Mutating a minibinder against an archaeal TrmB-family regulator

The target is a sugar-specific transcriptional regulator of the TrmB family from the archaeon Halorhabdus, possibly just one domain of it.

Target sequence: MAQPIQEMVVTETTADRALERVFGLNTSEQAVYRELLEAEGPLSAEELTGKVDCALATAYRYLDTLAEHGLVEEVARPSAAQQPAVYEATDPDEVADHMEDCVERAYRHFSSKIDSFGVEDSACPPLDPTDS

Starting binder, 90 residues: SSRDEEELEELLENNPNGEEVKRIVERIFKKYGIYDPELQEDIIYFVLRFGGDPEKVVEEAIEEYMEAKLSSNGPPSHDYLIRLVIERLR

The two are predicted to dock like this:
């Protein structure tokens, strides 16, 4: 269920909740990002299956979702033609900047709709100008 | 899982060629005698998600999978077939 913005503002938000609220990630997808962030090097989808206990197709689905939001990147390898792709987490500072940008764009878009609230109805409704 | 089924249903609804892709993949699986509904659904998902020619991608992946099966001491895993499909889609 979608929450009204007023409730979201007064609810304390952890970093994990920020990923959920900005990108819609579930706990498994956040766990994949965390595993990649904590790894000493890039991981393949197959290596992730052991770390998060999932099937290979599921690991690829998690990686696809994370990549769609810019949270993981496929790492180019010099001789990768016969090796599986490997992935690494986008730097947390870059992810934080991305989330701030997403929130700012949403704010500007939402604010512009609010600003045009009465104008888009082709009317300038008076808010009781005779009482001023 | 029910989450994966919901994701596939969304892709089918949002892709105007989704039913055609599903039929093509089902036909190819039948052609090669592969009966594995969960694997079939996973491959349909990836073709819809990444786009591509399902006839070419899936048939070429299965042919390579069957060739590896003949040249190894045991059958390759279903994960191997998934990998072959994804590599051809990317």
């Amino acid at each position: 269920m979608a929450q009204p913005i007023q409730e979201m503002v007064v609810t304390e938000t952890t970093a994990d909740r920020a990923l959920e609220r900005v990108f819609g990630l579930n706990t498994s997808e956040q766990a994949v990002y965390r595993e990649l962030l904590e790894a000493e090097g890039p991981l393949s989808a197959e290596e992730l299956t052991g770390k998060v206990d999932c099937a290979l197709a599921t690991a690829y689905r998690y990686l696809d979702t994370l990549a769609e939001h810019g949270l993981v990147e496929e790492v180019a390898r010099p001789s990768a033609a016969q090796q599986p792709a490997v992935y690494e987490a986008t730097d947390p500072d870059e992810v934080a900047d991305h989330m701030e940008d997403c929130v700012e764009r949403a704010y500007r878009h939402f604010s512009s709709k609010i600003d045009s609230f009465g104008v888009e109805d082709s009317a300038c409704p008076p808010l009781d100008p005779t009482d001023s | 899982s029910s989450r994966d089924e919901e994701e596939l249903e969304e892709l089918l609804e949002n892709n105007p060629n989704g039913e055609e892709v599903k039929r093509i993949v089902e036909r190819i699986f039948k052609k090669y005698g592969i009966y594995d509904p969960e694997l079939q659904e996973d491959i349909i998902y990836f073709v819809l998600r990444f786009g591509g020619d399902p006839e070419k991608v899936v048939e070429e992946a299965i042919e390579e999978y069957m060739e590896a099966k003949l040249s190894s001491n045991g059958p390759p895993s279903h994960d191997y077939l998934i990998r072959l499909v994804i590599e051809r889609l990317r």

The site is mostly helical. Target L56, A57 and Y60 offer a hydrophobic patch beside the positive R61, while target E29, E46, D64 and E68 supply negative charge. The binder meets this surface mainly with helices 1, 3 and 5.

All structures and binding outcomes here are computed, not measured. Each mutant is made from and compared with the parent sequence, meaning the best design so far. Mutations are always in the binder.

1. E41->Y changes a helix 3 glutamate that only grazes target R61. Predicted binding is about the same, and the parent sequence stays. The tyrosine rests against target R61, but binder D4 loses its contacts with that arginine and binder R3 its salt bridge to target E29. The gain and losses may cancel.

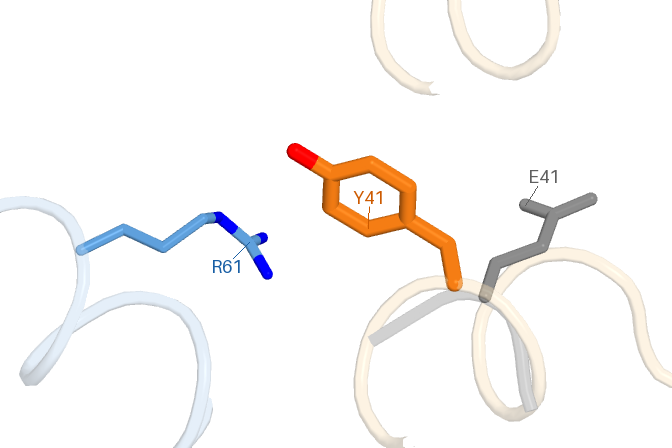
E41->Y beside target R61, with the old side chain gray, the new one orange and target residues blue. Throughout, dashed lines are the polar contacts of just the one model drawn; only those that persist from model to model count as bonds in the text.

2. E7->W and R49->H replace two charged residues. E7 in helix 1 pairs with target R61 but sits near the like-charged target E29, while R49 in helix 3 forms salt bridges with target D64 and E68. The mutant is predicted to bind more weakly. It cannot be placed reliably on the target, so its contacts are unknown. Losing the positive charge at 49 is a plausible cause, as is the bulk of tryptophan.

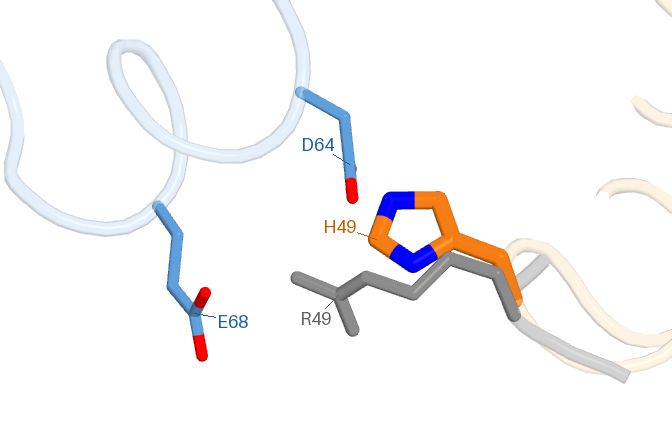
R49->H laid onto the earlier design's pose, with target D64 and E68.

3. F46->W and R49->Y both fall in helix 3, where F46 covers target A57 and Y60 and R49 pairs with target D64 and E68. Predicted binding is much weaker. No dependable pose emerges. Tryptophan may be too large for the patch, and tyrosine cannot form salt bridges, but the two effects are not separated.

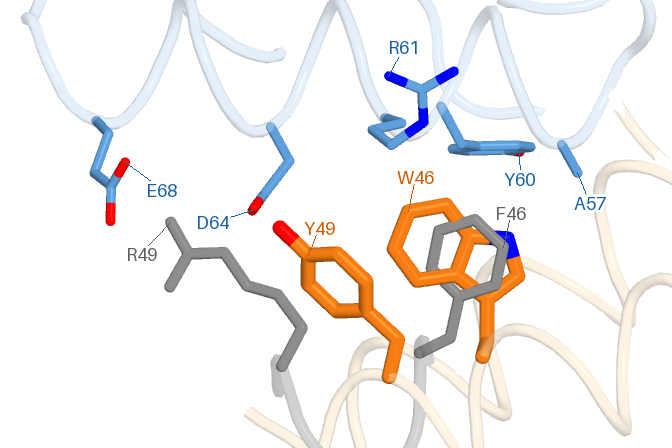
F46->W and R49->Y with target A57, Y60, R61, D64 and E68.

4. Y45->R replaces a helix 3 ring lying against target R61, and R90->Y replaces the binder's last residue, which pairs with target E74. Together they make predicted binding weaker. The binding geometry is uncertain, though an arginine at 45 could repel target R61, and tyrosine at 90 has no charge to offer.

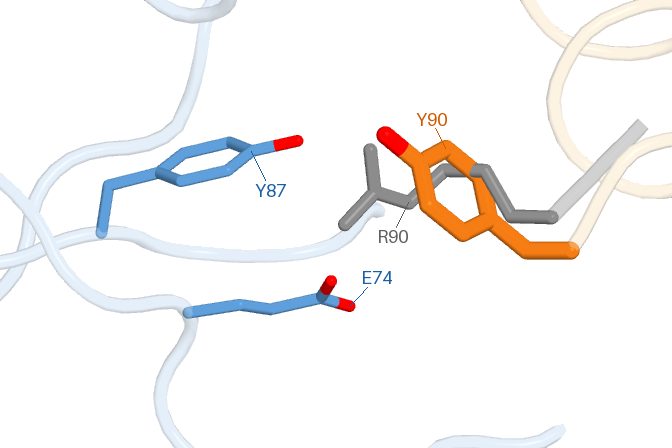
R90->Y laid onto the earlier design's pose, with target E74 and Y87.

5. D42->T and R83->Q alter helices 3 and 5. D42 touches target A57 and forms a salt bridge with target R61, and R83 forms one with target E46. This mutant is predicted to bind far more weakly. Its placement is unresolved. Both replacements are neutral, so the loss of one or both charge pairs is the likely cost.

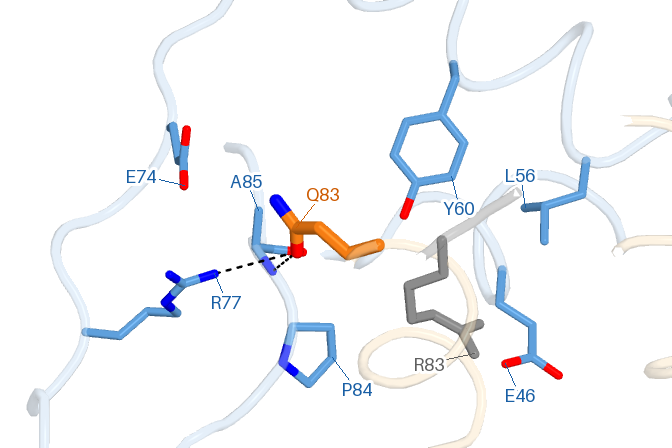
R83->Q with surrounding target residues, including E46, L56 and Y60.

6. R3->E reverses the charge of the helix 1 partner of target E29, and F46->Y adds a hydroxyl to the ring over target A57 and Y60. The result is much weaker predicted binding. There is no trustworthy model of the contacts, but repulsion from target E29 or a poorly accommodated hydroxyl could be responsible.

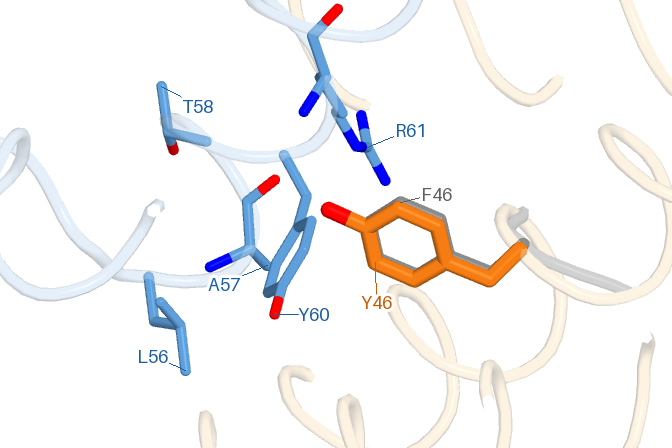
F46->Y laid onto the earlier design's pose, with target L56, A57, T58, Y60 and R61.

7. D79->F puts an aromatic ring in place of a helix 5 aspartate that leans on target L56. Predicted binding becomes far weaker, and the binder has no well-defined position. A hydrophobic neighbour does not guarantee that a ring will suit: this spot may need the size or polar chemistry of aspartate.

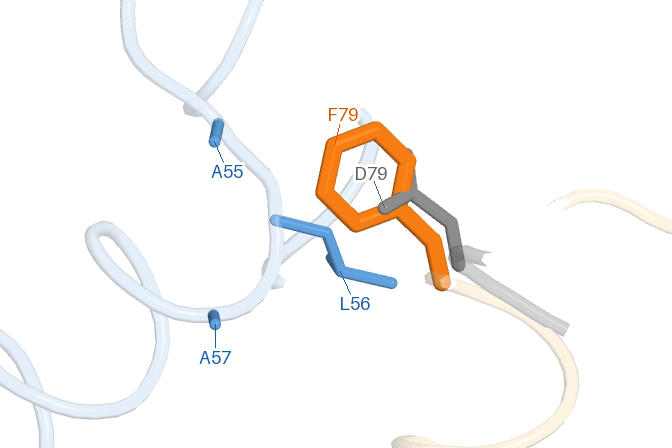
D79->F laid onto the earlier design's pose, with target A55, L56 and A57.

8. D4->A and E7->Q neutralize two helix 1 acids. Both form salt bridges with target R61, and E7 also lies near target E29. The mutant is predicted to bind more tightly and becomes the parent sequence. A4 sits against target R61 and hydrogen bonds to it through its own backbone, while Q7 hydrogen bonds to target T65 and the backbone of target R61. Binder R3 now rests against target E29, although binder E10 comes near the like-charged target E68. Relieved repulsion and new hydrogen bonds probably outweigh the lost salt bridges, but neither mutation can be credited alone.

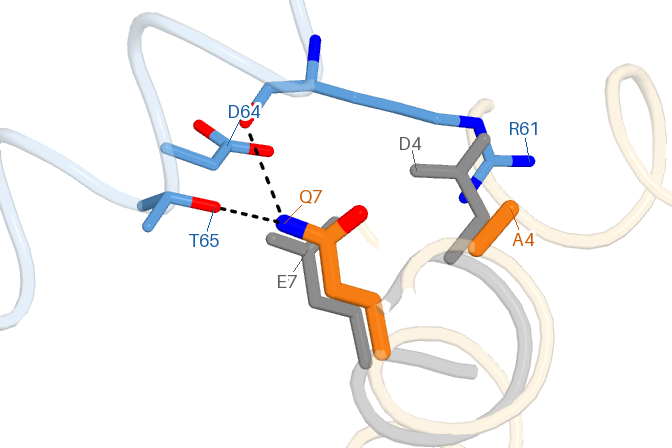
E7->Q and D4->A with target R61, D64 and T65, the old binder laid onto the new pose.

9. D79->S shortens the helix 5 aspartate, which now touches target A55 and L56 and hydrogen bonds to the latter's backbone. Predicted binding is much weaker, with no reliable arrangement of the complex. Since a small polar residue and a large hydrophobic one both fare badly, the carboxylate's reach and hydrogen bonding seem to matter.

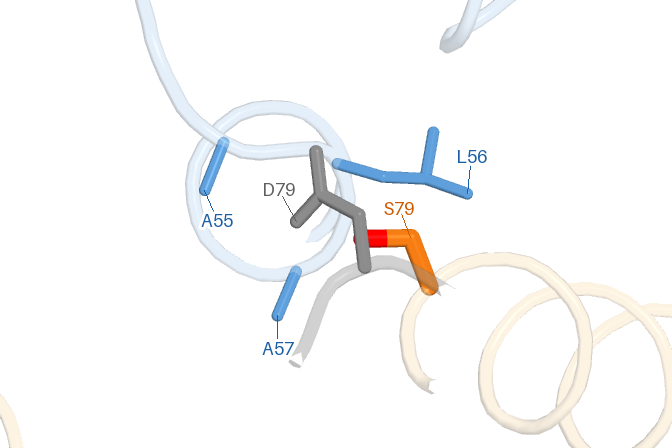
D79->S beside target A55, L56 and A57.

10. F46->M and R49->K change the helix 3 residues that cover target A57 and Y60 and pair with target D64, respectively. Predicted binding is stronger, and both mutations join the parent sequence. M46 and K49 keep the same partners, so the contacts do not explain the gain. Flexible methionine may fit the patch better, but lysine could equally be responsible.

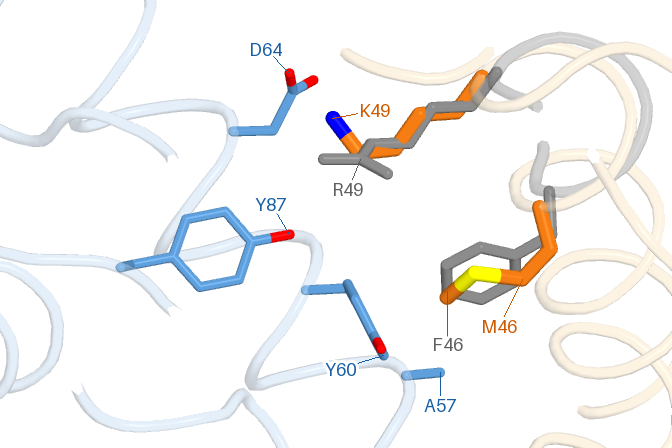
F46->M and R49->K with target A57, Y60, D64 and Y87.

11. F50->R exchanges a helix 3 ring resting on target Y60 for a long, positive side chain. This mutant is predicted to bind far more tightly and takes over as the parent sequence. R50 forms a salt bridge with target D64, and binder K49 switches its own from target D64 to E68. Binder E10 no longer sits near target E68, and binder Q7 bonds to the side chain of target R61 instead of its backbone. The likely benefit is that each of these two target acids has its own positive partner.

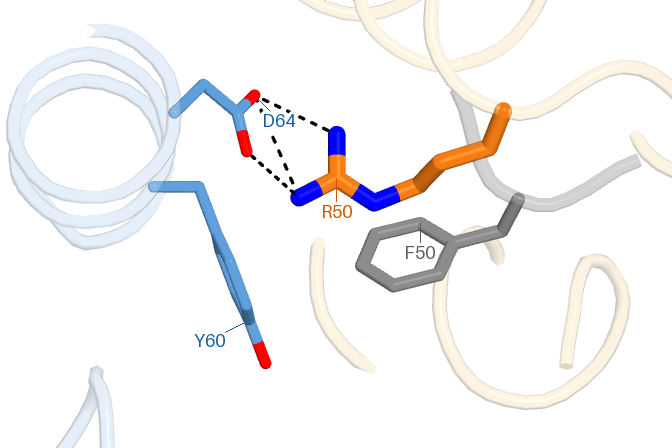
F50->R with target Y60 and D64.

12. E41->D and V47->I are conservative changes in helix 3, where E41 just brushes target R61 and V47 has no consistent target contact. Predicted binding is essentially unchanged, and neither is kept. The new residues engage the target no more than the old ones, which probably explains the tolerance.

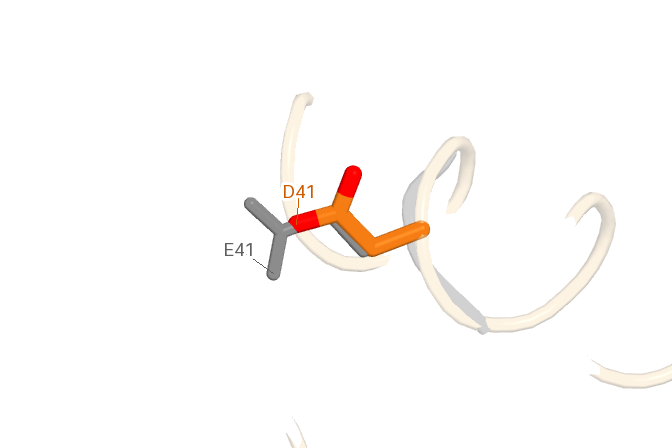
E41->D, with no target residue close enough to be drawn.

13. A4->P changes the helix 1 alanine that touches and hydrogen bonds to target R61, and R50->D reverses the charge facing target D64. Much weaker binding is predicted. The binder adopts a different pose in which neither new residue holds a lasting contact. Proline may distort helix 1, and aspartate would be expected to repel target D64.

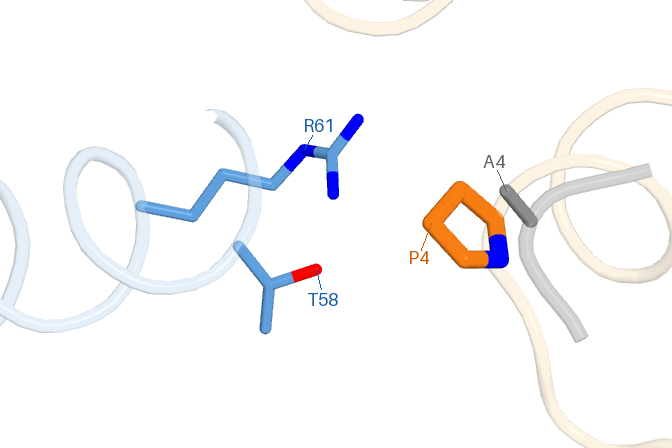
A4->P with target T58 and R61, the old binder laid onto the new pose.

14. I44->L in helix 3 and N73->D in a loop alter residues without regular target contacts. The mutant is predicted to bind about as tightly as the parent sequence, which stays. Neither replacement gains a stable contact, so the interface presumably has little to respond to.

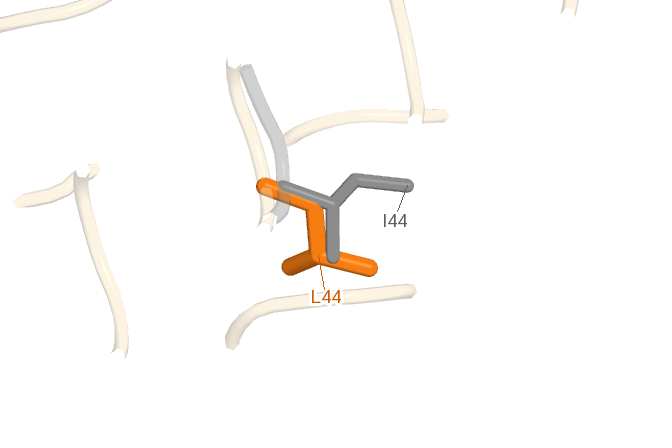
I44->L, with no target residue near enough to show.

15. R3->N replaces the arginine that pairs with target E29 and hydrogen bonds to the backbone of target G24. D42->E lengthens the acid contacting target A57 and R61. Predicted binding is far weaker. N3 hardly reaches target E29, whereas E42 retains both partners and the salt bridge. That points toward the loss of R3, though a cost from the longer acid cannot be excluded.

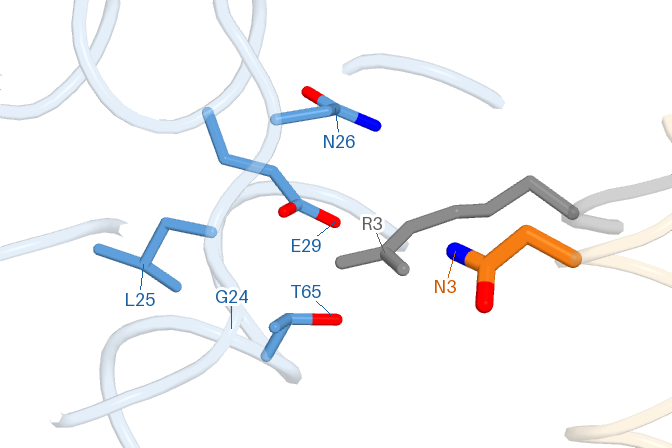
R3->N with target G24, L25, N26, E29 and T65.

16. R3->V and K49->Q replace two positive residues: R3 contacts target G24 and E29, and K49 lies along target D64 and pairs with target E68. The mutant is predicted to bind much more weakly. The pose shifts, leaving V3 skimming target D53 and Q49 against target R61, hydrogen bonded to target T58. One or both charges probably help to orient the binder.

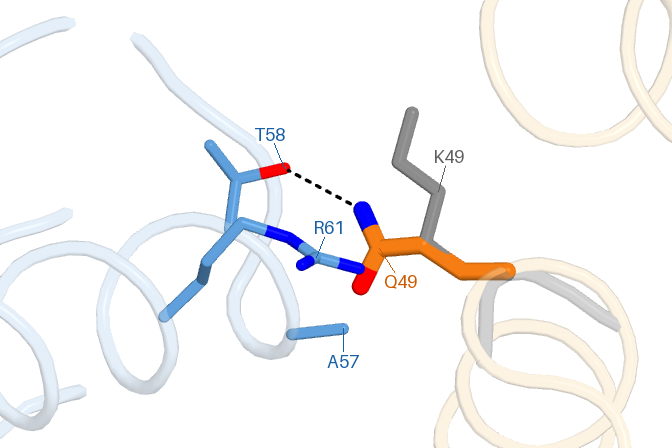
K49->Q with target A57, T58 and R61, the old binder laid onto the new pose.

17. A4->W and Y45->E change two residues lying against target R61, and Y45 also touches and hydrogen bonds to target D64. Predicted binding comes out far weaker, and the complex cannot be modelled with confidence. Tryptophan may crowd target R61, while glutamate gives up the ring and could repel target D64.

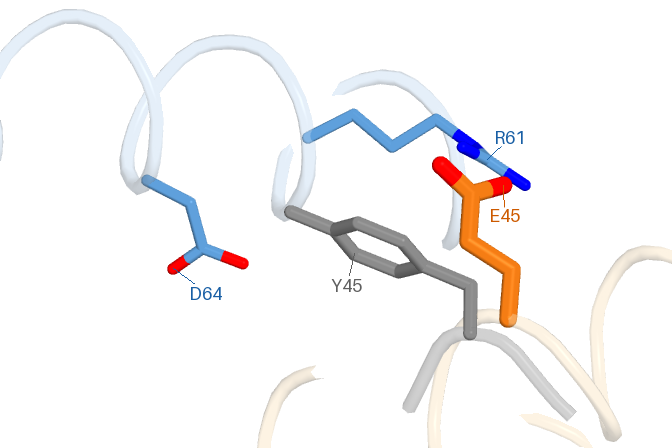
Y45->E laid onto the earlier design's pose, with target R61 and D64.

The best design is mutant 11, carrying D4->A, E7->Q, F46->M, R49->K and F50->R. It is predicted to bind far more tightly than the starting binder.

Final sequence: SSRAEEQLEELLENNPNGEEVKRIVERIFKKYGIYDPELQEDIIYMVLKRGGDPEKVVEEAIEEYMEAKLSSNGPPSHDYLIRLVIERLR

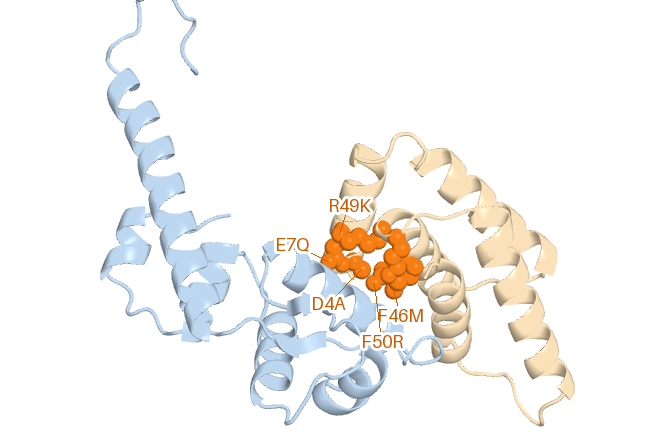
The final complex, with the target pale blue, the binder pale orange and side chains that differ from the start as orange spheres.

The predictions favor a positive partner for each of the site's acids: binder R3 for target E29, K49 for target E68, R50 for target D64 and R83 for target E46. Only R50 is supported by a single mutation. Around target R61 they favor one acid, binder D42, accompanied by neutral residues: a small A4, a hydrogen-bonding Q7 and an aromatic Y45.

The hydrophobic patch of target L56, A57 and Y60 is covered by binder M46, I82 and I86. At its edge, binder D79 bonds to the target backbone and is strongly preferred over serine or phenylalanine. The changes tried at binder positions 41, 44, 47 and 73 make little predicted difference. Judging from paired mutations, the predictions argue against removing or reversing the binder's positive interface charges, enlarging the ring at 46, putting a charge at 45, or placing tryptophan or proline on the contact face of helix 1.